The target is the bacterial small ribosomal subunit protein uS8: MLTDPIADFLTRIRNAQNAGKASTFAPNSRIKIAIAEVLKNNKYISDYKVQDKKIEISFNKENIKLNLKRVSKPGQRIYVNNKNIPKVLSGMGIALLSTSEGIMTGKEAKKKNLGGELLCTVY

The starting binder is a nanobody, numbered sequentially along its chain: QWQLVESGGGLVQAGGSLRLSCTASGRPRSNFIMGWYRQTAGNEREWVAFIRSRRGGRYADSVKGRFTISRDNAKNTVYLQMNSLKPEDTAVYYCARVGESGNSYEQMLYWGQGTPVTVSS

All structures and binding effects described here are computed predictions, and none has been measured.

Mutant 1 carries Q107L in CDR3 and is predicted to bind about as well as the starting design, which remains the template (the best design so far). Glutamine and leucine both rest against target Leu89 and Tyr123, so a more hydrophobic side chain of similar size appears to add little.

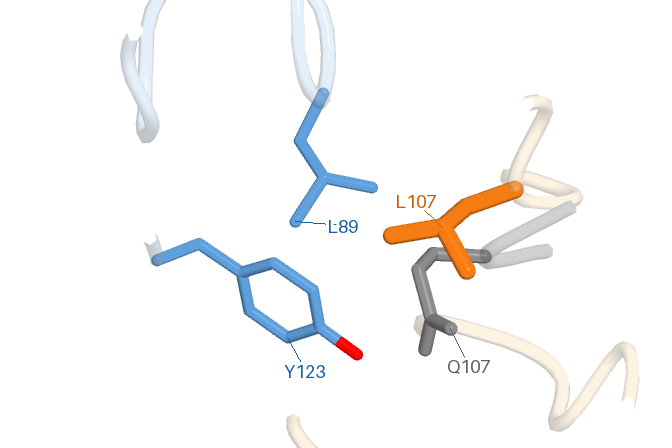
Q107L beside target Leu89 and Tyr123, with the old side chain in gray, the new one in orange and target residues in blue. The close-ups each come from a single predicted structure, whose polar contacts are dashed; some don't hold up in repeat predictions, and the text doesn't count them.

Mutant 2 combines V98Y/Y105F in CDR3, and the predicted effect is negative. In the template, Val98 contacts target Leu89, while Tyr105 has no consistent partner. The mutant cannot be placed reliably on the target, so its contacts are unknown, and neither mutation can be blamed alone.

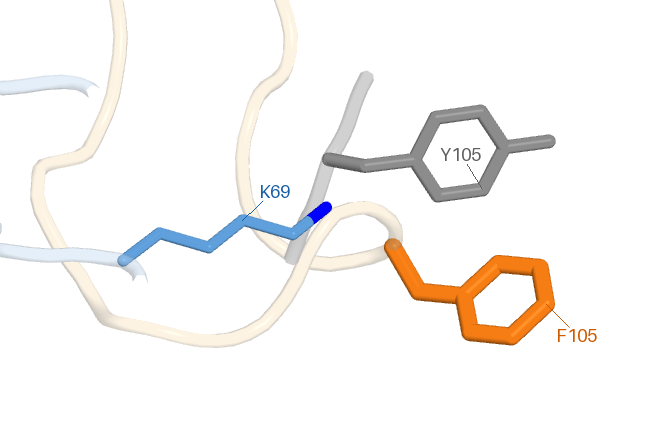
Y105F near target Lys69, with the mutant superimposed on the template's pose.

Mutant 3, R52G/S53L in CDR2, is a better predicted binder and becomes the template. Arg52 lies against target Ile64 and Tyr123 and hydrogen-bonds to the backbone of Lys65 and Tyr123, whereas Gly52 makes no lasting contact, nor does either residue at position 53. Binder Arg58 also loses its packing with target Tyr44. These losses do not explain the gain, which belongs to the pair of mutations.

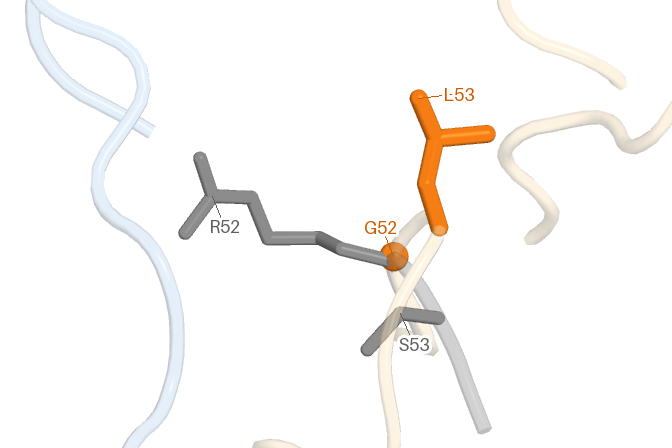
R52G/S53L, with the previous binder superimposed on the new pose and no target residue near enough to draw.

Mutant 4, S104T in CDR3, leaves the prediction essentially unchanged and is not kept. A backbone hydrogen bond from Ser104 to target Lys69 gives way to a glancing contact. Shifts elsewhere may compensate: binder Phe50 meets target Ile64, while binder Arg58 leaves Ile64 to pack and hydrogen-bond with target Tyr44.

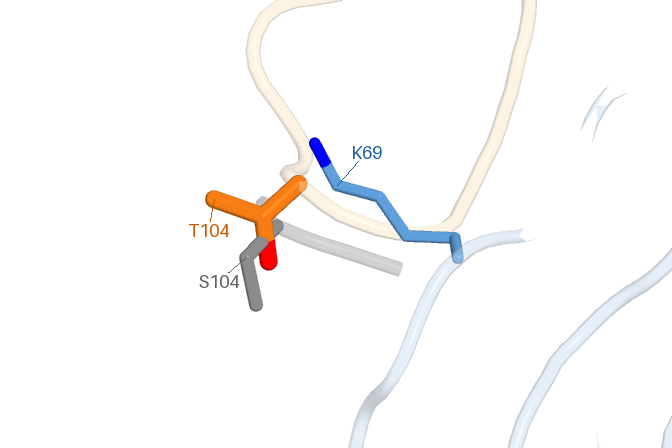
S104T beside target Lys69.

Mutant 5, L109F in CDR3, is expected to hurt binding, so Leu109 stays. Both side chains contact target Leu89. The rigid aromatic ring may fit that surface less well than a branched aliphatic group, although the contacts alone do not show why.

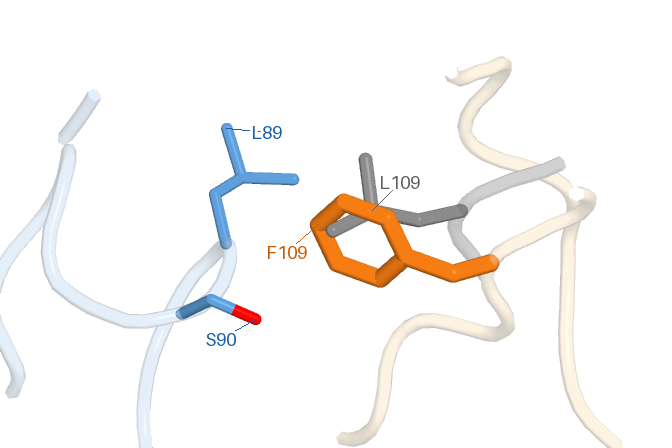
L109F with target Leu89 and Ser90.

Mutant 6, R54H in CDR2, is neutral in the calculation and is set aside. Arg54 holds a positive charge near target Lys65, and the largely uncharged histidine packs against that lysine instead. The apparent repulsion therefore seems to cost little.

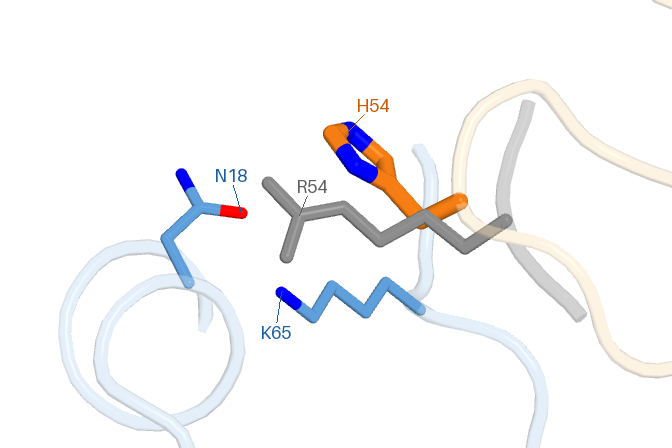
R54H with target Asn18 and Lys65.

Mutant 7, S104H in CDR3, has no clear predicted effect, and the template stands. The backbone hydrogen bond to target Lys69 persists, and binder Arg58 gains packing with target Tyr44. Serine, threonine and histidine all fare alike, suggesting that this side chain matters little.

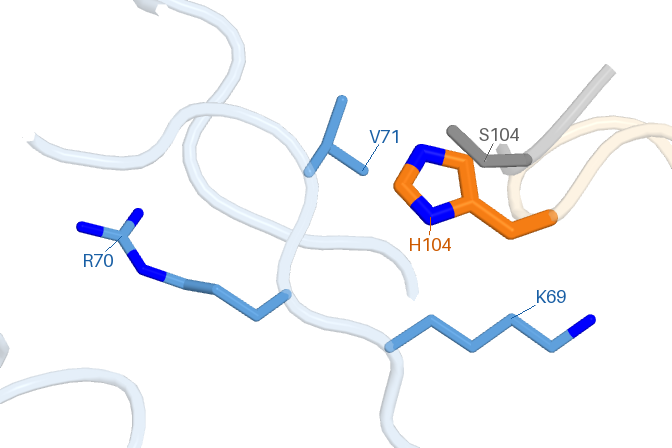
S104H with target Lys69, Arg70 and Val71.

Mutant 8, G56V in CDR2, is disfavored by the calculation and is dropped. Gly56 has no regular target partner, whereas valine reaches target Ile64. The added hydrophobic contact may be outweighed by strain, since a β-branched residue cannot readily adopt many conformations open to glycine.

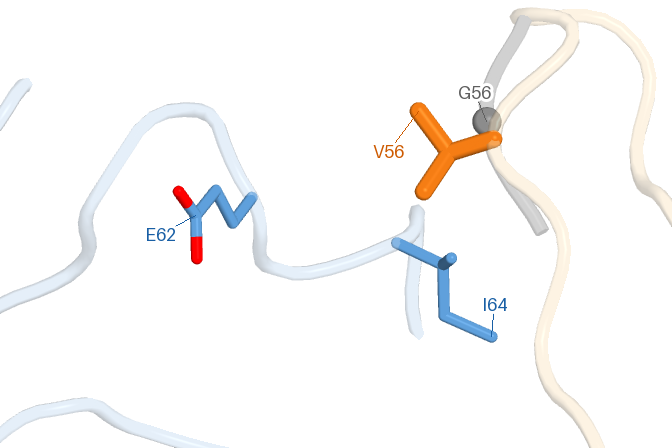
G56V with target Glu62 and Ile64.

Mutant 9, R55T in CDR2, is an equivalent predicted binder and is not carried forward. Arginine makes no persistent contact, and threonine only brushes target Glu62 and Ile64, consistent with a position at the edge of the interface.

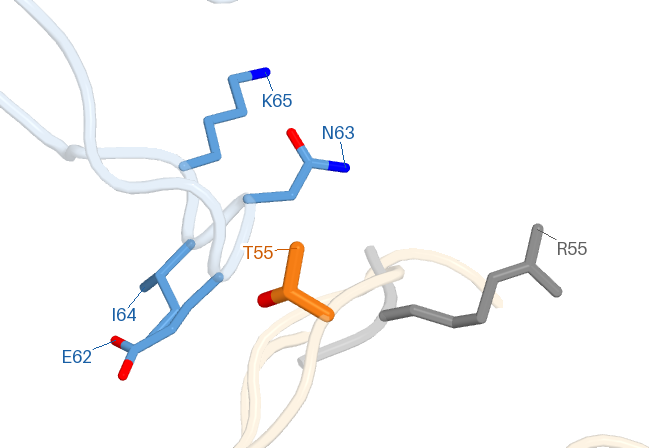
R55T alongside target Glu62 through Lys65.

Mutant 10, Q107G in CDR3, is expected to help binding and becomes the new template. Glutamine's packing against target Leu89 and Tyr123 shrinks to a faint touch on Leu89. In exchange, binder Val98 reaches target Tyr123, binder Glu106 reaches target Pro86, and binder Phe50 replaces Arg58 against target Ile64. Removing the side chain plausibly lets its neighbors settle closer, which the similarly sized leucine of mutant 1 would not allow.

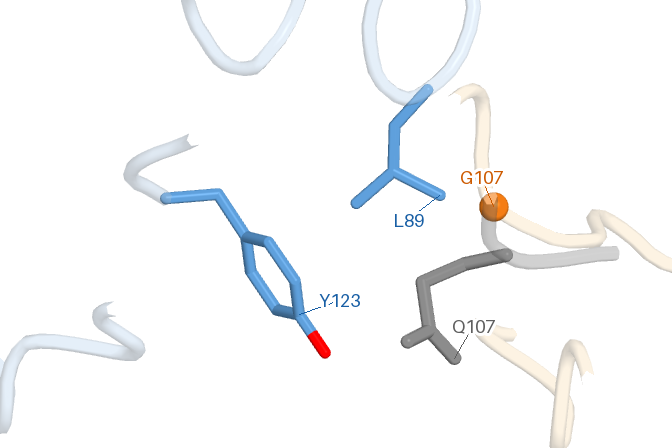
Q107G with target Leu89 and Tyr123.

Mutant 11, E106W in CDR3, is a poorer predicted binder, and Glu106 is retained. Both residues contact target Pro86 and form a main-chain hydrogen bond with Leu89, but tryptophan trades target Lys87 for Leu118 and Thr121. Binder Tyr105 moves from target Pro86 and Leu118 to Lys69, gaining a backbone hydrogen bond to Thr121. The indole appears to displace its neighbor from a hydrophobic patch, and losing an acidic group near Lys87 may add to the cost.

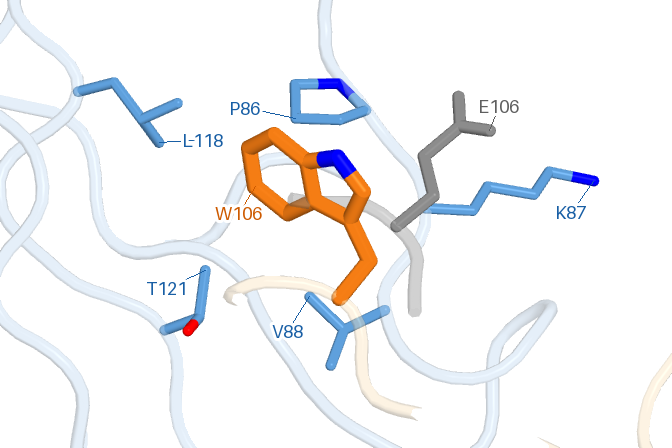
E106W with target Pro86, Lys87, Val88, Leu118 and Thr121.

Mutant 12, G57I in CDR2, makes little difference to the prediction and is not adopted. Glycine grazes target Ile64, while isoleucine finds no stable partner, so the added bulk probably points away from the target.

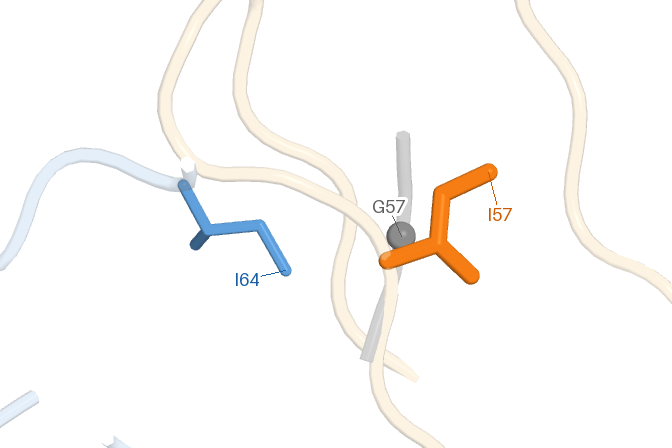
G57I near target Ile64.

Mutant 13 carries V98L in CDR3, and the predicted effect is negative, leaving the template unchanged. Leucine keeps valine's contacts with target Leu89 and Tyr123, but binder Phe50 loses target Ile64 and binder Tyr105 loses target Leu118. The longer side chain may act as a wedge that loosens the surrounding packing.

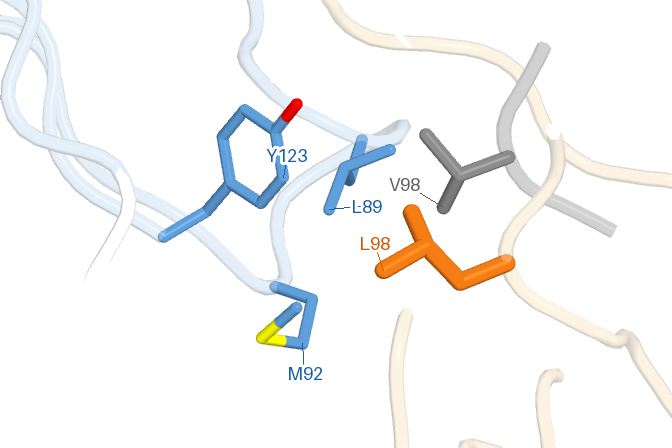
V98L with target Leu89, Met92 and Tyr123.

Mutant 14, G107K in CDR3, is expected to hurt binding, so glycine stays. Lysine exchanges a marginal contact with target Leu89 for packing on Tyr123, which binder Val98 loses. Although binder Tyr105 gains target Thr121, binder Glu106 loses both its contact with target Pro86 and its main-chain hydrogen bond to Leu89. This supports the inference that bulk at position 107 obstructs more useful neighbors.

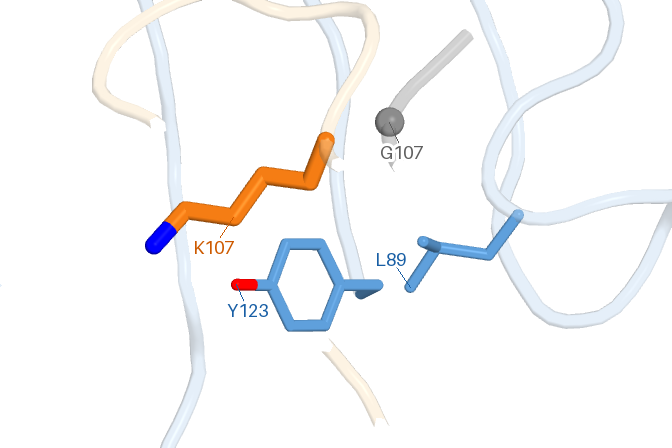
G107K with target Leu89 and Tyr123.

Mutant 15, F50Y in CDR2, is predicted to bind much like the template and does not replace it. The ring keeps its contact with target Met92 but leaves Ile64, while binder Val98 gains Met92. The hydroxyl seems to redistribute packing without finding a hydrogen-bond partner on the target.

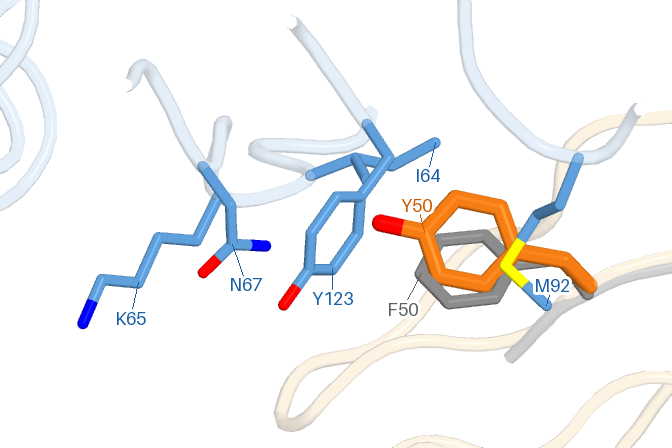
F50Y with target Ile64, Lys65, Asn67, Met92 and Tyr123.

Mutant 16, I33Q in CDR1, is favored by the calculation and becomes the template. Ile33, which touches target Tyr123 in the starting design, has no steady partner by this stage. Glutamine hydrogen-bonds to target Asn67, and this pairing of amides probably outweighs the loss of contact between binder Phe50 and target Ile64.

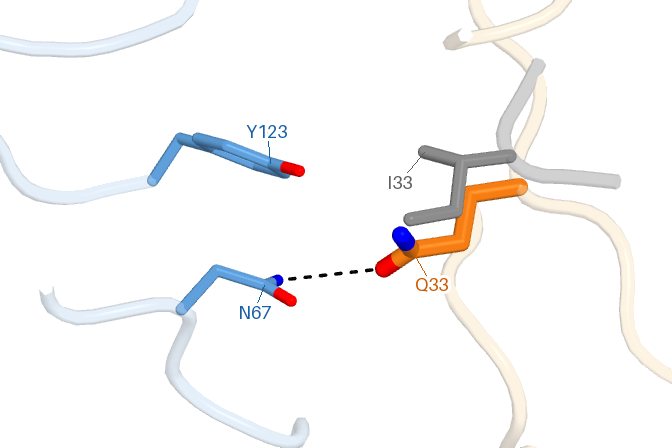
I33Q with target Asn67 and Tyr123.

The best design overall carries I33Q/R52G/S53L/Q107G. It is a far better predicted binder than the starting design, and its interface is modelled with moderate confidence.

Its sequence is: QWQLVESGGGLVQAGGSLRLSCTASGRPRSNFQMGWYRQTAGNEREWVAFIGLRRGGRYADSVKGRFTISRDNAKNTVYLQMNSLKPEDTAVYYCARVGESGNSYEGMLYWGQGTPVTVSS

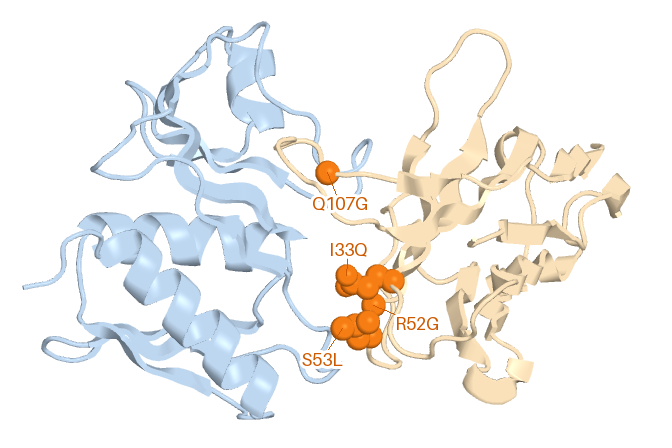
The final complex, with the target in pale blue, the binder in pale orange and side chains that differ from the start as orange spheres.

Against uS8, the predictions favor a binder that surrounds target Leu89 and covers the nearby hydrophobic surface. Aliphatic Val98 and Leu109 of the binder pack against Leu89, while binder Tyr37 and the main chain of Glu106 hydrogen-bond to its backbone. Aromatic binder residues flank this center, with Trp47 and Phe50 on target Met92 and Tyr105 on target Val71, Pro86 and Leu118. Tyrosine serves about equally well at position 50.

Around this core, the modelled interface pairs acidic binder residues with target Lys87, through a salt bridge from Glu44 and packing by Glu106, and the calculation prefers an amide at position 33 opposite target Asn67. Binder Arg58 rests on target Tyr44, and binder Arg54 hydrogen-bonds to target Asn63 and the Gln17 backbone. Binder positions 37, 44, 47 and 58 are never varied, so their roles rest on the modelled structure alone, while positions 54, 55, 57 and 104 tolerate the substitutions tried.

The predictions also favor leaving room in the binder, with glycine at 107, glycine retained at 56, and Gly52 together with Leu53. They disfavor the larger side chains tried at 56, 98, 106 and 109, and lysine at 107, even where these keep or add contacts with the target.